We start with a nanobody seated against a bacterial DUF6504 domain-containing protein, touching it with all three CDR loops and part of its framework.

Here is the target: MDYEKIDVVCHSGYRANERPVAFVHQGRGWEVREIIDRWCEGSLDSTRPEINYFKVRTQEGRVFLLRYLSLFDAWSVHVP

And here is the starting nanobody: EVQLVESGGGLVQAGGSLRLSCVASGISVDRFGMAWYRQPPGNERDWVATILDDKTNYADSVKGRFTVSRDNAKNTLYLQMNSLEPEDTATYYCWDAYKLIWGQGTLVTVSS

Modelled complex:
Amino acid sequence: MDYEKIDVVCHSGYRANERPVAFVHQGRGWEVREIIDRWCEGSLDSTRPEINYFKVRTQEGRVFLLRYLSLFDAWSVHVP
Amino acid sequence: EVQLVESGGGLVQAGGSLRLSCVASGISVDRFGMAWYRQPPGNERDWVATILDDKTNYADSVKGRFTVSRDNAKNTLYLQMNSLEPEDTATYYCWDAYKLIWGQGTLVTVSS
């Protein structure tokens, strides 16, 4: 088990889908305090699925790894 | 272990039809999104179609000719290909967005 689908809220003052600000995981809401790291895998020219990763720290200090799959316009979170 | 196995490829005349299957094991085909890709001989892999829940999307080159669907009872993803053209000749791969895995591919050859 690696990832679970989540709902993510992105800040309206930023470009859509580029800055997660909150998400719901297992019925609990989390607010993103900071993005610790971000990277991209795959290709922008459609030869491979593009996946954007966001390592975030919440207001509670918890660290989550989120990913955005642009091919589906969908988010998931890593489940250790 | 999660595996995806494509089948249904073969040699077909231009204008013909084929249905490709992608049977999943170790995961349900409706767990998350899935996609079809194809790799023409000597070229890079190209996106063909996606399905997530009830939403499907297609590359412009196949829109109206190809249909992606899932059968959860058989744990199988399908690609119905109609009005095939020689340019559709490729190895077709299914891809699972939950585990980020590819199948091994099935070859489709469309003869003129």
């Amino acid at each position: 088990m690696d990832y679970e689908k989540i709902d993510v809220v992105c800040h309206s003052g930023y470009r859509a889908n580029e800055r997660p600000v909150a998400f719901v995981h297992q019925g609990r809401g989390w607010e993103v305090r900071e993005i610790i790291d971000r990277w991209c895998e795959g290709s922008l020219d459609s030869t491979r699925p593009e996946i954007n990763y966001f390592k975030v720290r919440t207001q509670e200090g918890r660290v989550f790894l989120l990913r955005y799959l642009s091919l589906f316009d969908a988010w998931s979170v890593h489940v250790p | 272990e999660v595996q995806l196995v494509e089948s249904g490829g073969g040699l077909v005349q231009a204008g013909g039809s084929l249905r490709l299957s992608c049977v999943a094991s170790g995961i349900s085909v409706d767990r998350f999104g899935m996609a079809w890709y194809r790799q023409p001989p000597g070229n890079e892999r190209d996106w063909v179609a996606t399905i997530l829940d009830d939403k499907t999307n297609y590359a412009d080159s196949v829109k109206g000719r190809f249909t992606v669907s899932r059968d959860n009872a058989k744990n199988t993803l399908y690609l119905q290909m109609n009005s095939l053209e020689p340019e559709d000749t490729a190895t077709y791969y299914c891809w699972d967005a939950y585990k980020l895995i590819w199948g091994q591919g099935t070859l489709v050859t469309v003869s003129s």

Every structure and outcome we discuss is a prediction, with no experiment behind it. Residues are numbered sequentially along each chain, not by an antibody scheme.

The binder's Tyr37, Trp47, Thr50 and Trp95 cover a hydrophobic patch formed by the target's Pro49, Leu69, Leu71 and Phe72. CDR3 makes backbone hydrogen bonds to target Arg67, and binder Asp53 and Lys99 form salt bridges with target Lys5 and Asp2, respectively. Each variant is built on the best design so far, which we call the incumbent.

The first variant changes Trp95 to Asp and Tyr98 to Phe, both in CDR3, and scores far below the start. Trp95 lay against target Pro49, Leu69 and Phe72, and Tyr98 against target Tyr3, but now no reliable pose emerges. A charge in that greasy patch is the likely problem, though we cannot separate the mutations.

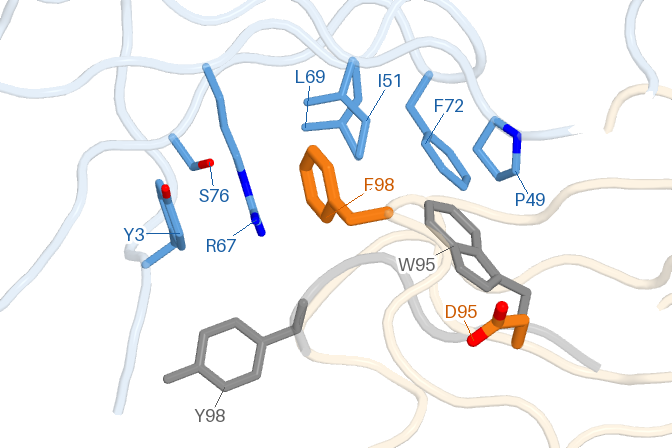
Trp95 to Asp and Tyr98 to Phe are overlaid on the earlier pose, with old side chains gray, new ones orange and target residues, including Tyr3, Pro49 and Phe72, blue. These views use one predicted model apiece and draw its polar contacts as dashes; the text counts only contacts that most of the models share.

Now take Tyr98 to Glu alone, which is predicted to boost binding. The ring's contact with target Tyr3 goes, while the backbone bond to Arg67 stays. In CDR1, Phe32 trades target Leu69 and Ala74 for Tyr3 and Glu4, and binder Arg31 gains a backbone hydrogen bond to target Lys5. Perhaps removing the ring lets CDR1 settle against the target's N-terminal strand. This becomes the incumbent.

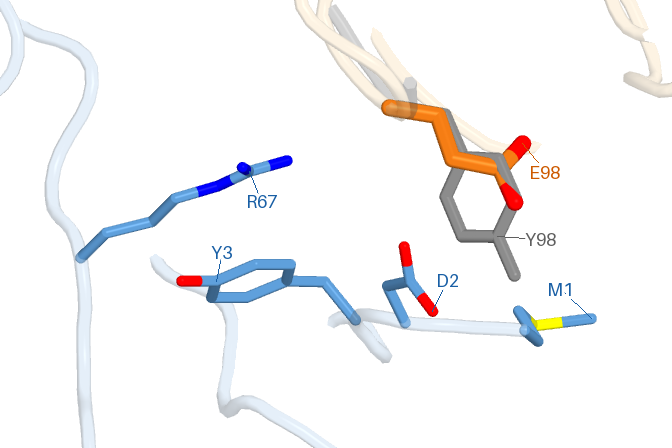
Tyr98 to Glu is shown with target Met1, Asp2, Tyr3 and Arg67.

In CDR2, Leu52 to Asp comes out ahead in the prediction. Leucine rested on target Phe72; aspartate keeps that contact and adds a salt bridge to target Lys5. An acid seems well suited to this border between an aromatic ring and a positive charge. The incumbent now carries Asp52 and Glu98.

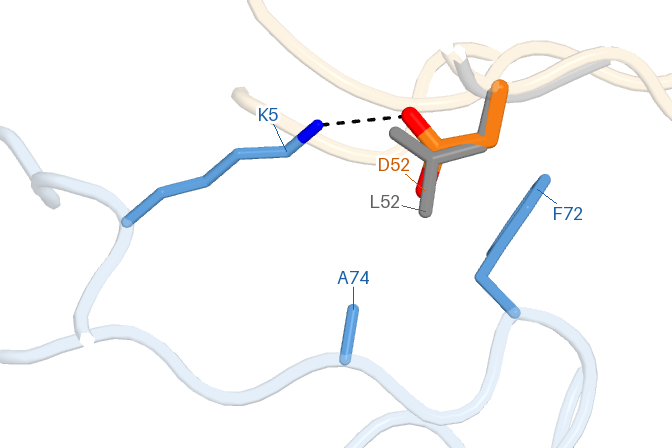
Leu52 to Asp is shown with target Lys5, Phe72 and Ala74.

Pairing Arg31 to Glu with Trp95 to Phe scores about level, so the incumbent stays. Position 31 loses its backbone bond to target Lys5, and the smaller ring at 95 keeps Pro49 but leaves Leu69 and Phe72. Those losses carry no evident net cost.

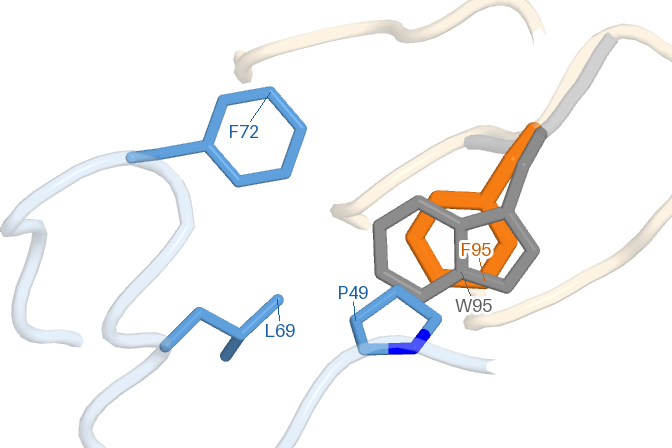
Trp95 to Phe appears beside target Pro49, Leu69 and Phe72.

Ala97 to Ser, in CDR3, leaves predicted binding essentially unchanged and is set aside. Both residues bond through the backbone to target Arg67 and touch Phe72, and the added hydroxyl finds no new partner on the target.

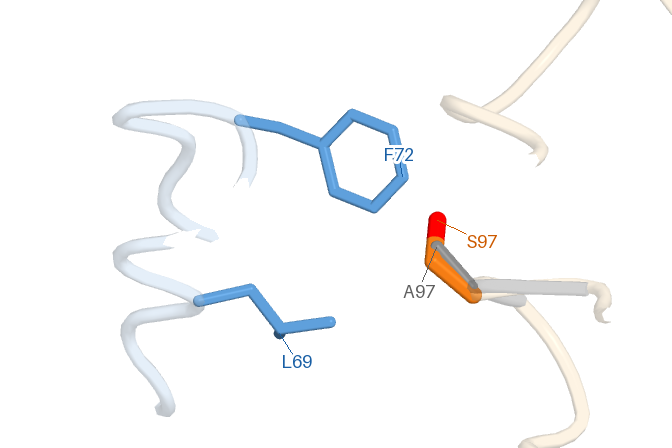
Ala97 to Ser appears beside target Leu69 and Phe72.

With Trp95 to Val and Glu98 to Asp, the variant falls far behind in the prediction. It cannot be placed with confidence, so we have no new contacts to read. Valine may be too small to cover the patch that tryptophan occupied, although the shorter acid at 98 could also contribute.

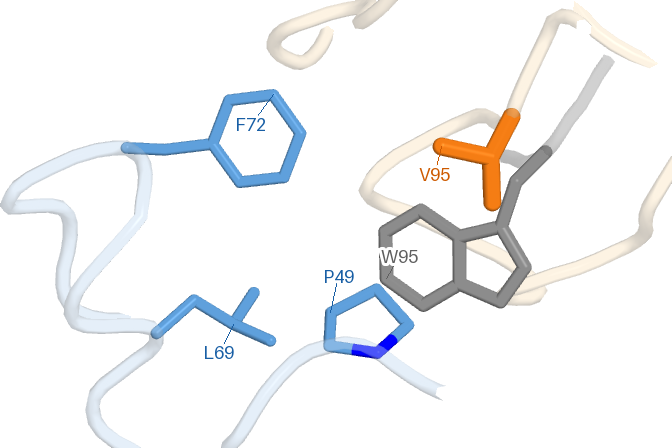
Trp95 to Val is drawn with target Pro49, Leu69 and Phe72.

Back in CDR2, Ile51 to Thr together with Asp53 to Leu is predicted to diminish binding. Both positions only graze the target, in the incumbent as in the variant. Between them, however, Asp52 loses its salt bridge to target Lys5 and its contact with Phe72. One or both neighbours may help hold it in place.

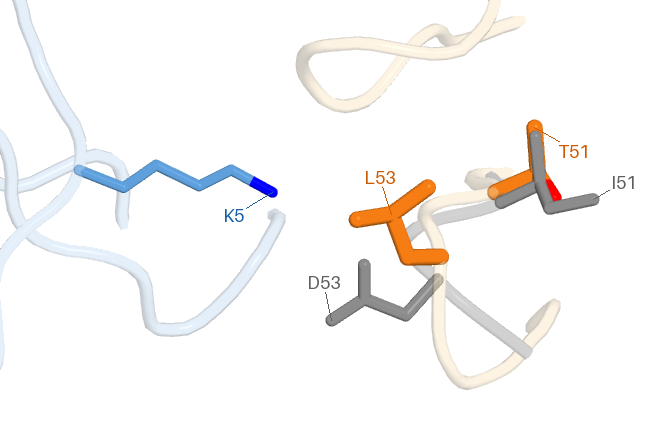
Ile51 to Thr and Asp53 to Leu are drawn with target Lys5.

What about Trp95 to Phe by itself? It roughly ties with the incumbent, which we keep. Phenylalanine reaches target Pro49 and Phe72 but not Leu69, while binder Arg31 loses its bond to target Lys5 and Asp52 leaves target Phe72. A smaller aromatic ring is apparently enough here.

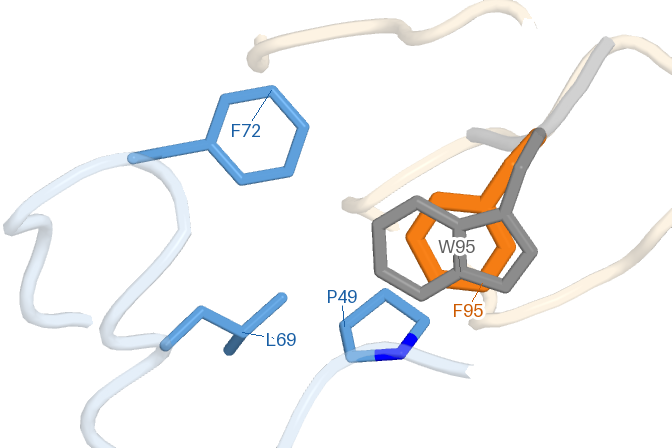
Trp95 to Phe is shown with target Pro49, Leu69 and Phe72.

Further along CDR3, Leu100 to Gln scores about even and is not kept. Leucine leaned on target Ile51 and Arg67. Glutamine still touches that isoleucine and forms hydrogen bonds to target Tyr53 and Arg67, but binder Glu98 loses its backbone bond and Ala97 its contact with target Phe72. The gains and losses may cancel.

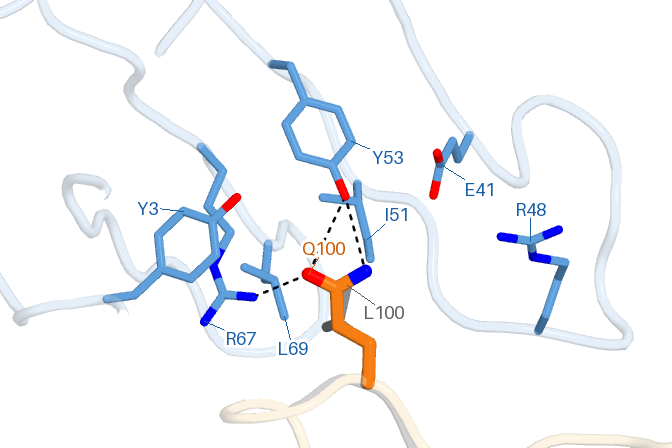
Leu100 to Gln sits among target residues including Ile51, Tyr53 and Arg67.

Arg31 to Glu alone makes little difference to predicted binding, so arginine stays. The backbone bond to target Lys5 fades to a glancing touch, and the reversed charge earns no salt bridge. That bond looks dispensable.

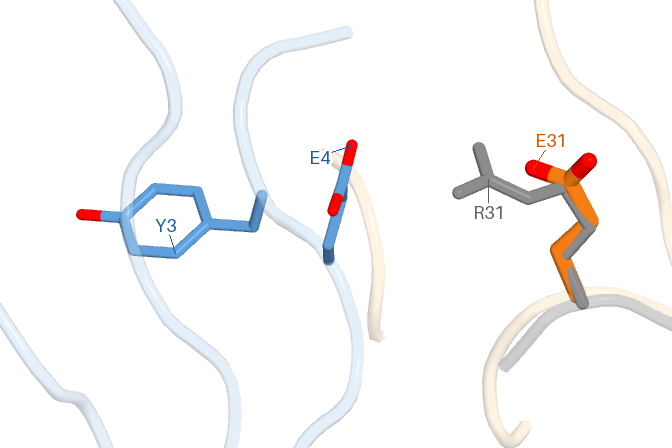
Arg31 to Glu appears with target Tyr3 and Glu4.

Also in CDR1, Gly33 to Ala with Ala35 to Glu scores far below the incumbent. These small residues only brushed the target, Gly33 near Lys5 and Phe72, Ala35 near Leu71 and Phe72, and the variant has no dependable pose. Added bulk, or a charge beside the hydrophobic patch, could be responsible.

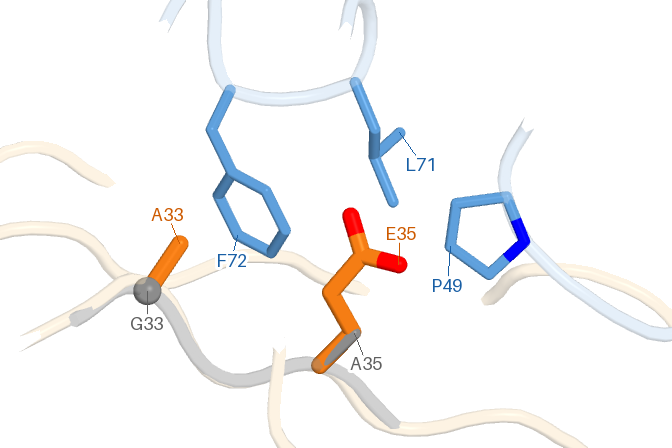
Gly33 to Ala and Ala35 to Glu are overlaid on the earlier pose, with target Pro49, Leu71 and Phe72.

Combining Arg31 to Asp with Lys99 to His comes out behind in the prediction. Asp31 preserves the backbone bond to target Lys5. Histidine, shorter than lysine and mostly neutral, gives up a salt bridge to target Asp2 and a hydrogen bond to the backbone of Met1. That points toward position 99, though no variant isolates it.

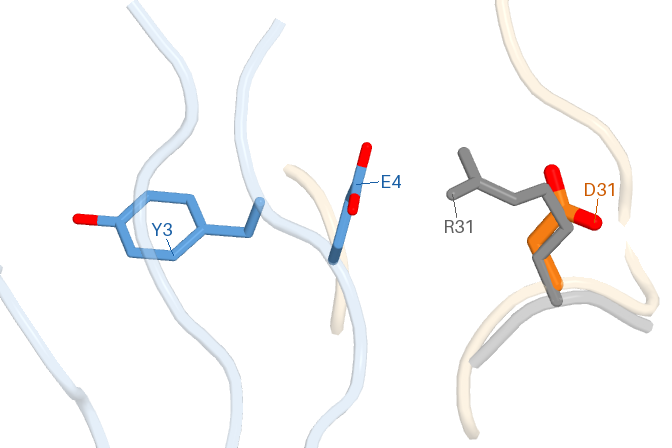
Arg31 to Asp appears with target Tyr3 and Glu4.

Leu100 to Val is predicted to diminish binding. Valine keeps the contact with target Ile51 but no longer reaches Arg67, so it is probably too short.

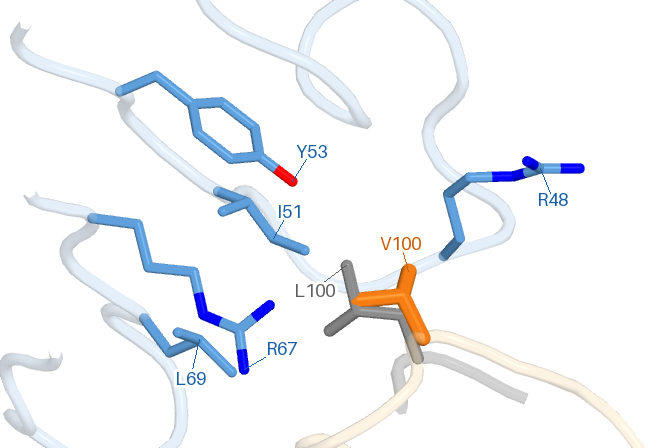
Leu100 to Val is drawn with target residues including Ile51 and Arg67.

Leu100 to Phe scores below the incumbent as well. The ring holds target Ile51 and Arg67 and adds Leu69, yet binder Arg31 loses its bond to target Lys5. We have seen that loss tolerated, so the contacts do not really explain this result.

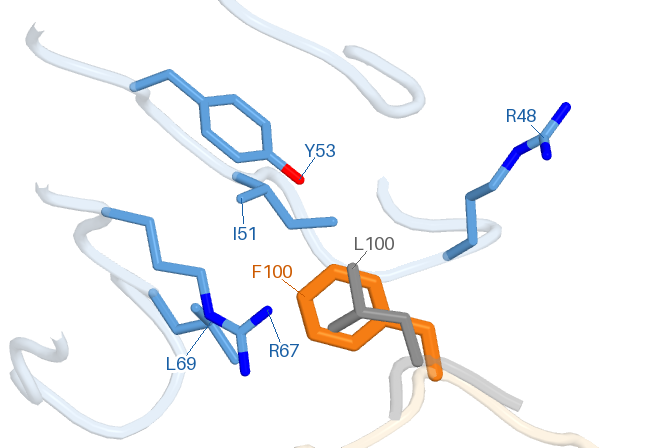
Leu100 to Phe is drawn with target residues including Ile51, Arg67 and Leu69.

Asp53 to Gly comes out about even in the prediction, and the incumbent stands. A marginal contact with target Lys5 disappears, suggesting that this side chain contributes little in the incumbent.

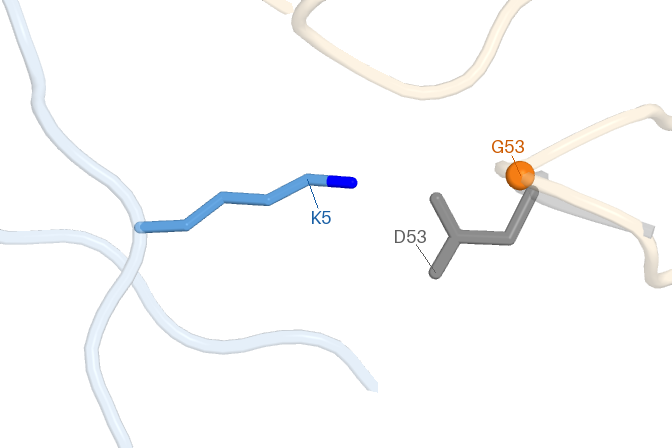
Asp53 to Gly is shown with target Lys5.

Now combine Trp95 to Phe with Ala97 to Ser. The pair scores above the incumbent and replaces it, although each mutation alone was neutral. Phe95 holds target Pro49 and Phe72 while giving up Leu69, and Ser97 keeps alanine's contacts. Binder Tyr37 gains target Thr47, and binder Asp52 leaves target Phe72. These shifts offer no clear reason why the mutations work together.

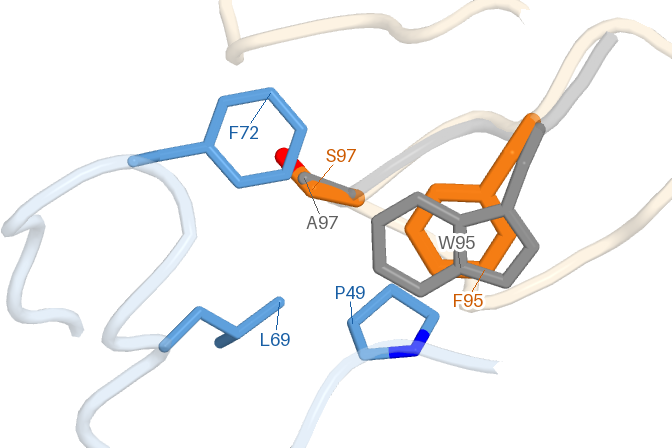
Trp95 to Phe and Ala97 to Ser are shown with target Pro49, Leu69 and Phe72.

That gives us the best design overall, carrying Asp52, Phe95, Ser97 and Glu98. It scores far above the start, and its interface is confidently predicted.

Here is its sequence: EVQLVESGGGLVQAGGSLRLSCVASGISVDRFGMAWYRQPPGNERDWVATIDDDKTNYADSVKGRFTVSRDNAKNTLYLQMNSLEPEDTATYYCFDSEKLIWGQGTLVTVSS

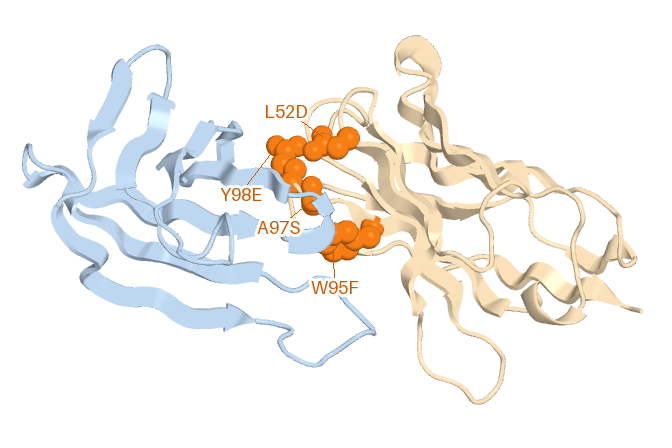
The whole final complex shows the target in pale blue, the binder in pale orange and the side chains that differ from the start as orange spheres.

So what does this target want from a binder? The predictions favor hydrophobic cover for its Pro49, Leu71 and Phe72, supplied by binder Tyr37, Trp47, Thr50, Trp102 and an aromatic ring at 95, best as phenylalanine paired with serine at 97. Along the target's N-terminal stretch, they favor binder Phe32 against the strand, Asp52 opposite target Lys5 and probably Lys99 opposite target Asp2. Around target Arg67, they favor backbone bonds from CDR3, glutamate over tyrosine at 98, and a medium-sized leucine or glutamine at 100.

They argue against valine or phenylalanine at binder position 100. With less certainty, because these mutations came in pairs, they also discourage a small or charged residue at 95, added bulk or charge at 33 and 35, and changes around Asp52 that break its salt bridge.